Target, a YciI family protein from Kitasatospora (possibly a single domain of it): MFILTLTYLADLADLAEIDAVLPAHRDYLERHYRTGRFLLSGRRVPRTGGVILALGDDPEEIRAITATDPFVVAGLARYDIVQATPTAVSATLADALGAAGVHDVASMPVDSAAADGVPAGN

Starting minibinder, 94 residues: MSDSDFDSDSSLDPEIKRVRRLLEARMAELTEAAGGDEKKARKLSRIFFRHKDLLLKYKSGTATPEDLAAVREVQEEVSDAEFEIFMKYVFLFR

Computed backbone of the complex, before any changes:
Amino acid sequence: MFILTLTYLADLADLAEIDAVLPAHRDYLERHYRTGRFLLSGRRVPRTGGVILALGDDPEEIRAITATDPFVVAGLARYDIVQATPTAVSATLADALGAAGVHDVASMPVDSAAADGVPAGN
Amino acid sequence: MSDSDFDSDSSLDPEIKRVRRLLEARMAELTEAAGGDEKKARKLSRIFFRHKDLLLKYKSGTATPEDLAAVREVQEEVSDAEFEIFMKYVFLFR
Repeated sequence: MFILTLTYLADLADLAEIDAVLPAHRDYLERHYRTGRFLLSGRRVPRTGGVILALGDDPEEIRAITATDPFVVAGLARYDIVQATPTAVSATLADALGAAGVHDVASMPVDSAAADGVPAGN
Repeated sequence: MSDSDFDSDSSLDPEIKRVRRLLEARMAELTEAAGGDEKKARKLSRIFFRHKDLLLKYKSGTATPEDLAAVREVQEEVSDAEFEIFMKYVFLFR
């Protein structure tokens, strides 16, 4: 698995230009969500870029994917890539991670002090 | 038979690897046109990305008279060599 850190280039810190490219960046994210490659993404705090959790075991494939990010193509941002082998996951996400094809991960219990048996149809 | 080589057992679309190579070539050409100035090359990338849909219409011959006026404004913003690089790589954004 990969942790992808997107950083806006500081000498280009015009957030209006970032916001103008944001719709194209969302389309890029959507394409890789649809393939199951991207599992989670978020905006950094403070607003300096983003973070993506991605599947895969080949760094060159991830470099090829991130090179197509509209923020990178427009010269507005860069990626830093950390590869990790997952070893443990919260029980709240264990089924979802297994469904995504990630196996051999320890399911770590979560104490269900108040919410056991609550219907999903809220 | 050769079509089965693109089956989904590969997790990455081979097109993405090819597109990356072309995007790297585009950046190298923009940097050279900028005289090695990476700040200018990034500014050219932004100008190109801002106008990519307009330049696609221009390349495909579907530009309206209003679109052609907008293309002339882009041509005034950059050098002829820089504009030629934009047009060389615009197909990446269709």

The site was a largely helical surface of the target, where Val21, Ala24, Ala64, Ile65, Thr68, Pro70, Val73 and Ala74 offered compact, mostly nonpolar side chains among charged ones such as Glu17, Asp27 and Arg31. The binder met it chiefly with its first two helices. All structures and binding outcomes here came from computation, not experiment. Each round altered the best design so far, the baseline, and was judged against it.

Round 1 made the substitution R42K in helix 2, and predicted binding went down sharply. Arg42 had formed a salt bridge with the target's Asp11 and lain against its Leu12 and Gly75. The variant could not be placed reliably on the target. Lysine keeps the charge but has less reach and fewer hydrogen-bond donors, which may have mattered in this starting arrangement.

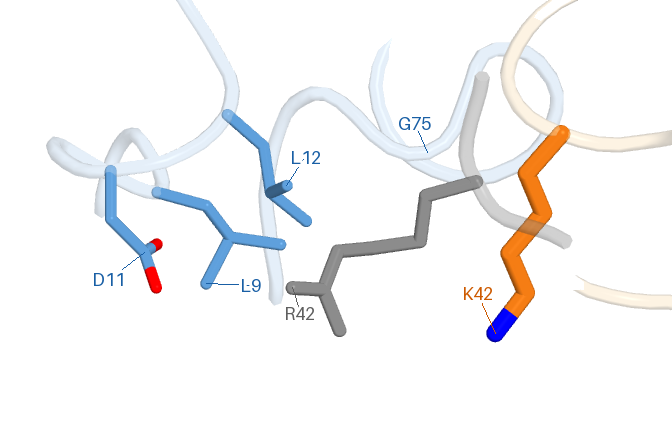
R42K near the target's Asp11, Leu12 and Gly75, with the old side chain in gray, the new in orange and target residues in blue. Throughout, dashed lines are the polar contacts of just the one model drawn; the text goes by what most predictions agree on, which may be fewer bonds.

With V19S in place in round 2, predicted binding rose. This helix 1 position only grazed the target's Thr68, whether as valine or serine, so the contacts did not explain the gain. Ser19 entered the baseline.

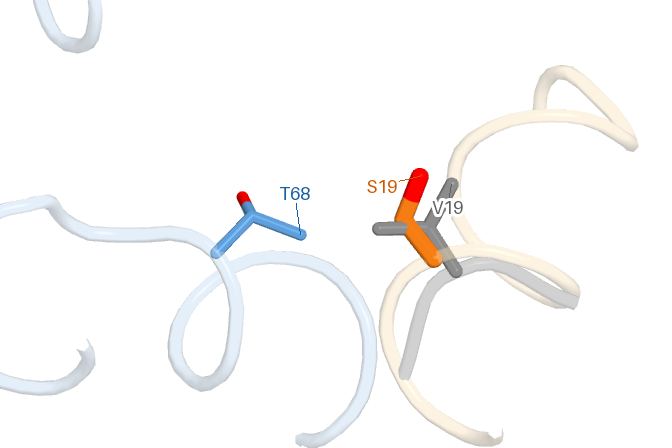
V19S beside the target's Thr68.

Round 3 combined S11N, L23A and L56S, and the set proved a heavy loser in the predictions, with no dependable binding mode. The binder's Ser11, in a loop, had only brushed the target, and Leu56 in helix 2 had no lasting contact. Leu23 in helix 1, however, had covered the target's Thr68 and Val73. Shortening it plausibly removed useful nonpolar packing, though the three effects could not be separated.

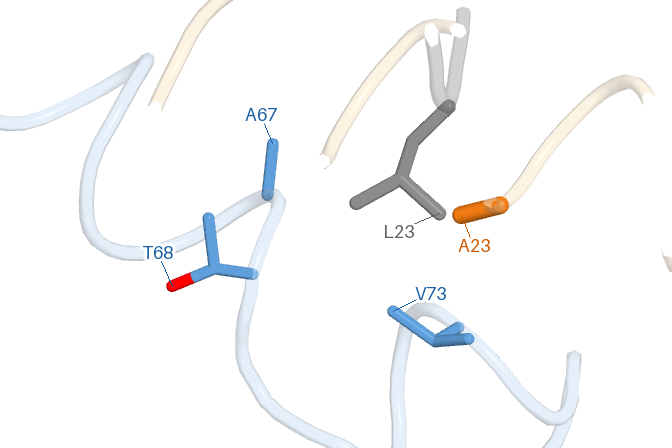
L23A with the target's Ala67, Thr68 and Val73.

In round 4, L23G, R46F and F49P were together predicted to be highly detrimental, again leaving the complex undefined. Besides Leu23, they removed two helix 2 residues: Arg46, which touched the target's Leu76 and shared a backbone hydrogen bond with Ala74, and Phe49, which rested on the target's Val21, Val73 and Ala74. Glycine and proline also tend to destabilize helices, so both packing and fold may have suffered.

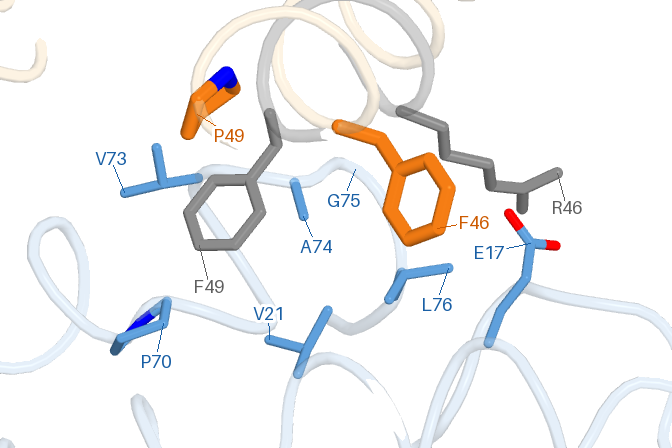
R46F and F49P, overlaid on the earlier pose, near the target's Glu17, Val21, Val73 and Ala74.

Modeling suggested that, with I16L, R20Y and R26W in helix 1, the binder gained affinity in round 5. Leu16 kept the target's Ala64 and Ile65 but let go of Arg31. Tyr20 lay against the target's Ala67, giving up the arginine's salt bridge to Glu60 and its packing on Arg63 and Ala64. Trp26 packed against the target's Val73, replacing a hydrogen bond to that residue's backbone.

The binder also shifted, bringing its Met27 to the target's Val73 and its Arg42 to Ala74, while Arg46 now reached the Ala74 backbone through its side chain. Aromatic rings may have suited this nonpolar surface better than arginines, but no single substitution could be credited. All three were kept.

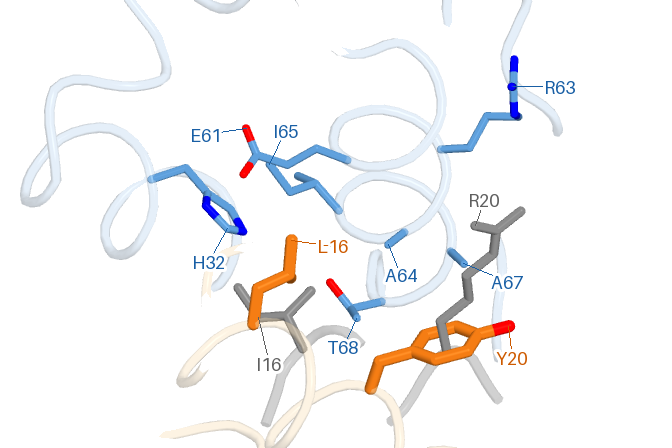
R20Y and I16L facing the target's Ala64, Ile65, Ala67 and Thr68.

Round 6 tried M1S, and predicted binding stayed put. Neither residue made a lasting contact from the binder's N-terminal loop, and the baseline stood.

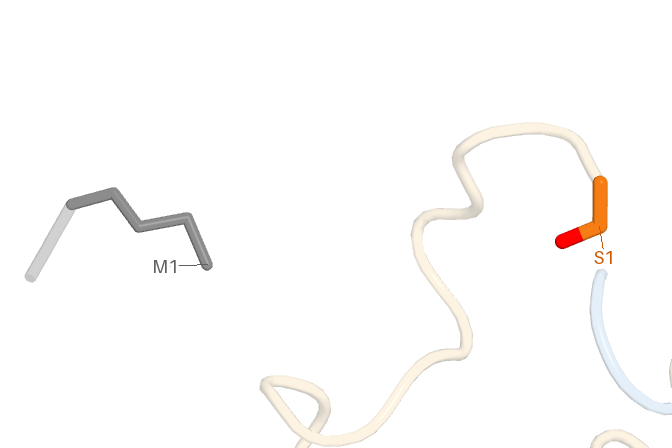
M1S, with the old binder overlaid on the new pose and no target residue close enough to draw.

With L23F and F49Y in round 7, predicted binding fell steeply and no convincing complex emerged. Leu23 had fitted against the target's Thr68 and Val73, and Phe49 against its Val21, Ala24, Pro70, Val73 and Ala74. A bulkier ring at 23 may have crowded the interface, or the tyrosine hydroxyl may have been buried without a partner.

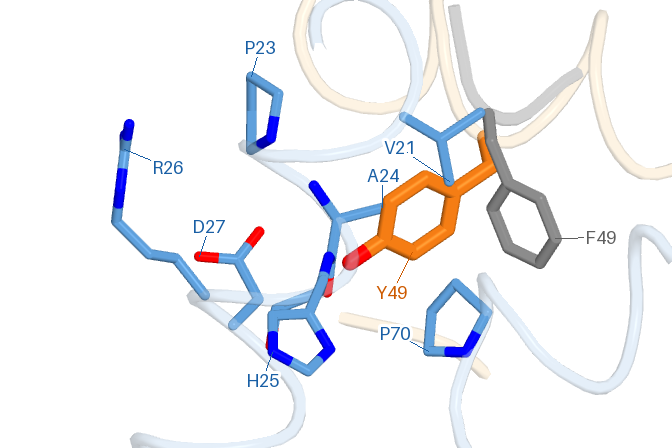
F49Y, overlaid on the earlier pose, near the target's Val21, Ala24 and Pro70.

Round 8 paired A34S with R42K, and the pair came out a predicted winner. Position 34 in helix 1 stayed clear of the target, and Lys42 touched the target's Ala74 just as the arginine had, so the contacts left the gain unexplained. They did suggest why lysine was tolerated here, unlike in round 1: Arg42 no longer had a salt bridge with the target's Asp11 to lose. Both substitutions were carried forward.

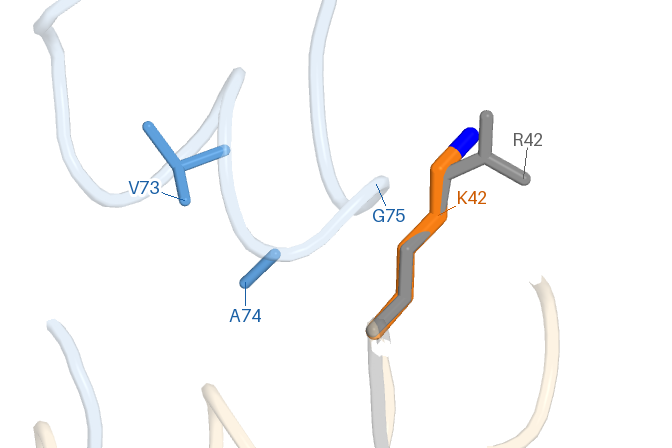
R42K beside the target's Val73, Ala74 and Gly75.

In round 9, F6L, L16P and F93Q were predicted to harm binding severely. Leu6, in the opening loop, lost the phenylalanine's contact with the target's Ala64. Pro16 met the target's Glu61 and Ile65 instead of Ala64 and Ile65, while Gln93 in helix 4 kept a backbone hydrogen bond to its Arg31. The binder's Trp26 and Phe49 also lost the target's Val73 and Ala74, respectively. Proline may have distorted helix 1, though it was not tested alone.

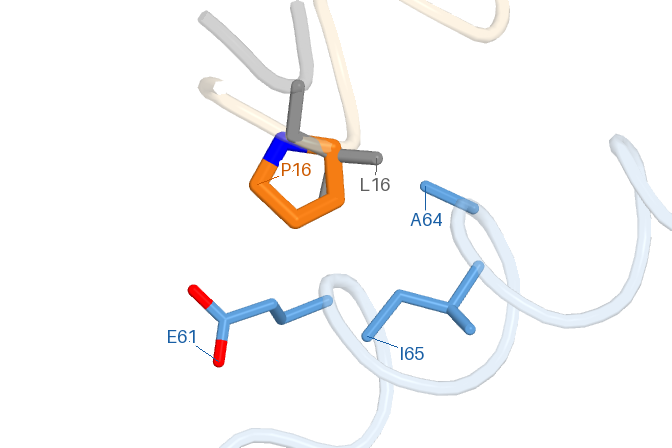
L16P with the target's Glu61, Ala64 and Ile65.

Modeling indicated that the binder retained its affinity upon F93L in round 10. The backbone bond from position 93 to the target's Arg31 disappeared. The binder's Tyr20 gained the target's Thr68, Trp26 lost Val73, and Lys52 left Ala24 and approached the like-charged Arg31. These changes apparently balanced or mattered little, and the baseline was unchanged.

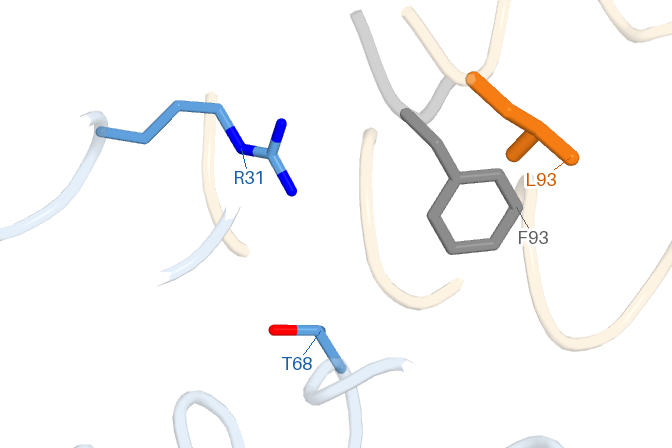
F93L with the target's Arg31 and Thr68.

Round 11 tested E24Q, and predicted binding held steady. This helix 1 position had no lasting target contact, charged or neutral. The binder's Trp26 again slipped off the target's Val73, suggesting a dispensable contact. The substitution was not kept.

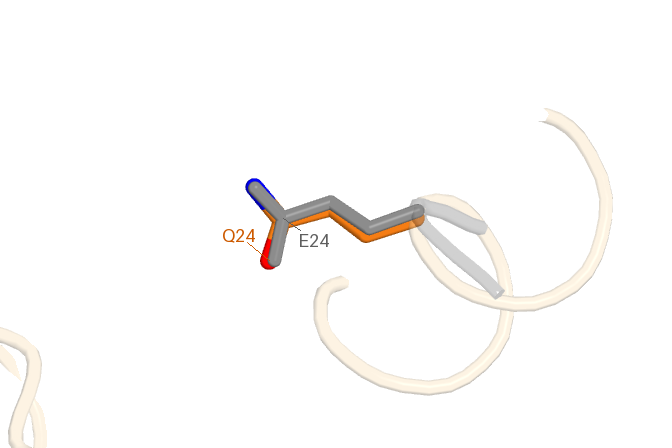
E24Q, with no target residue close enough to draw.

With M1S and S19L in round 12, predicted binding fell. Position 1 stayed away from the target and had been neutral in round 6, which pointed to Leu19. It packed against the target's Arg31, which lost its hydrogen bonds to the backbone of the binder's Phe93 and Arg94. Serine had now fared better than both valine and leucine, so a small polar residue seemed to suit position 19.

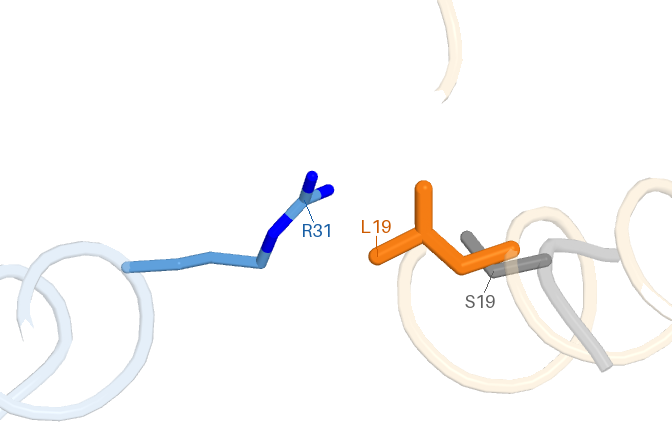
S19L beside the target's Arg31.

Round 13 brought L16I, R50A and K52S, a loser by prediction. Ile16 added the target's Glu61 to its contacts, and Ala50 in helix 2 touched the target's Ala20 as the arginine had. Ser52, also in helix 2, forfeited the lysine's salt bridge with the target's Asp27 and most of its packing on Ala24. That was a plausible cause, although the binder's Arg94 also lost its bond to the target's Arg31.

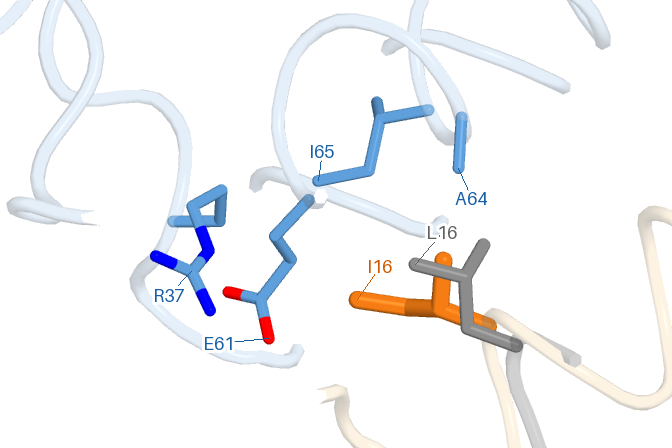
L16I near the target's Glu61, Ala64 and Ile65.

In round 14, R50A with F93L was predicted to benefit binding. Ala50 still met the target's Ala20, the rearrangements of round 10 recurred, and the binder's Phe6 left the target's Ala64. Since F93L alone had been neutral, the gain probably came from R50A or from the pairing. Alanine favors helices and may have supplied all the packing needed, but no contact at position 50 accounted for the improvement. Both substitutions joined the baseline.

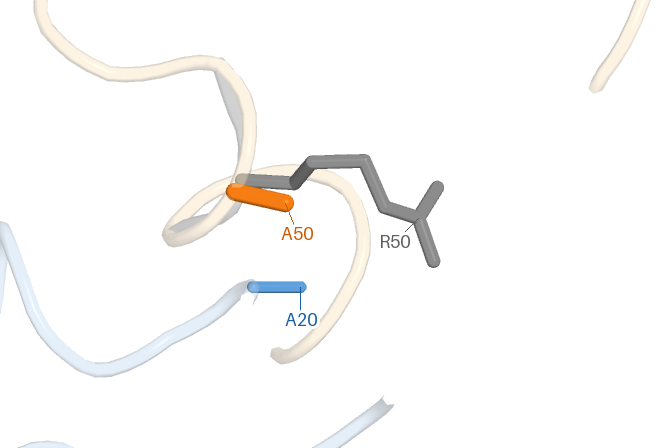
R50A facing the target's Ala20.

Modeling suggested that the binder lost affinity upon L16M and R94M in round 15. Met16 kept the target's Ile65 but not Ala64. At the C-terminus, Met94 only skimmed the target's Arg31, where the backbone of Arg94 had formed a hydrogen bond. The binder's Asp9 also neared the target's like-charged Asp58. Any of these could have contributed, and the baseline remained.

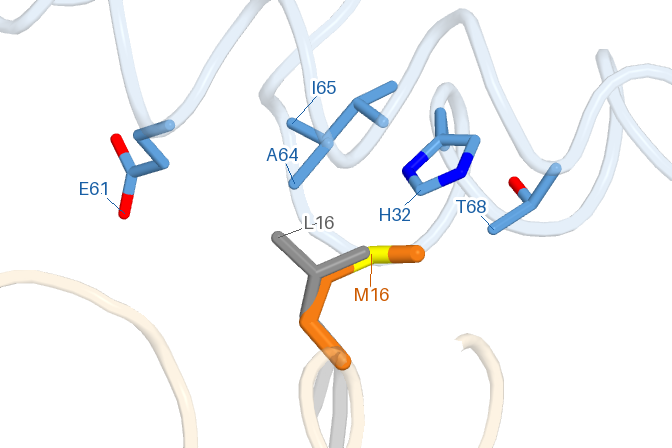
L16M near the target's Ala64, Ile65 and Thr68.

Round 16 made F49L, and predicted binding went down. Leucine kept the target's Val21 and Pro70 but lost Ala24 and Val73. New contacts from the binder's Trp26 to the target's Val73 and from Lys42 to Gly75 did not compensate, and Arg94 lost its bond to the target's Arg31. Leucine was probably too small to span the patch that the phenyl ring had covered.

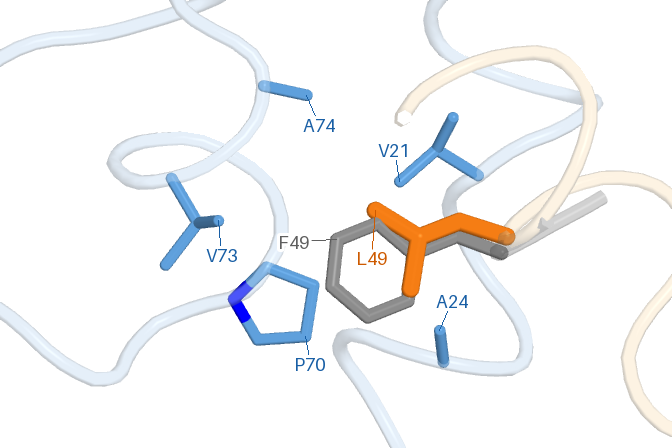
F49L among the target's Val21, Ala24, Pro70, Val73 and Ala74.

The best design was that of round 14, carrying I16L, V19S, R20Y, R26W, A34S, R42K, R50A and F93L. It had a confidently modeled interface and was predicted to bind far better than the starting design.

Final sequence: MSDSDFDSDSSLDPELKRSYRLLEAWMAELTEASGGDEKKAKKLSRIFFAHKDLLLKYKSGTATPEDLAAVREVQEEVSDAEFEIFMKYVFLLR

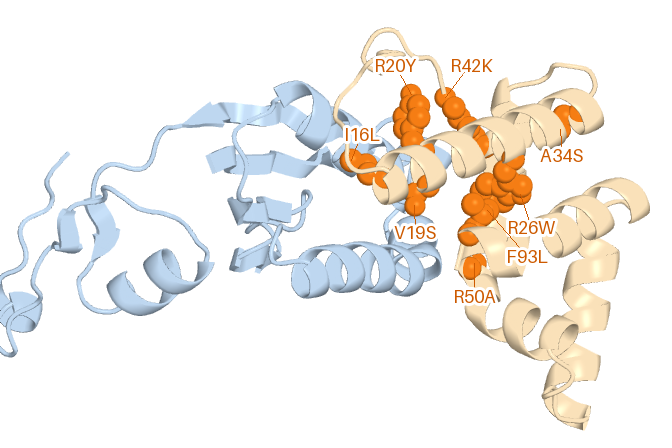
The final complex, with the target in pale blue, the binder in pale orange and side chains that differ from the start as orange spheres.

For this target, the predictions favored closely fitted nonpolar packing. On helix 2, Phe49 spanned the target's Val21, Ala24, Pro70 and Val73. On helix 1, Leu16 met the target's Ala64 and Ile65, Tyr20 its Ala67 and Thr68, and Leu23 and Met27 its Val73. Small residues sufficed at binder positions 19 and 50. Around this core, the favored design held salt bridges from Arg46 to the target's Glu17 and from Lys52 to its Asp27, plus a backbone hydrogen bond from Arg94 to its Arg31.

The predictions disfavored a smaller side chain at 49 and a larger nonpolar one at 19. On evidence from combined substitutions only, they also disfavored resizing Leu23, replacing Leu16, Arg46 or Lys52, adding a hydroxyl at 49, and putting proline or glycine into the contact helices.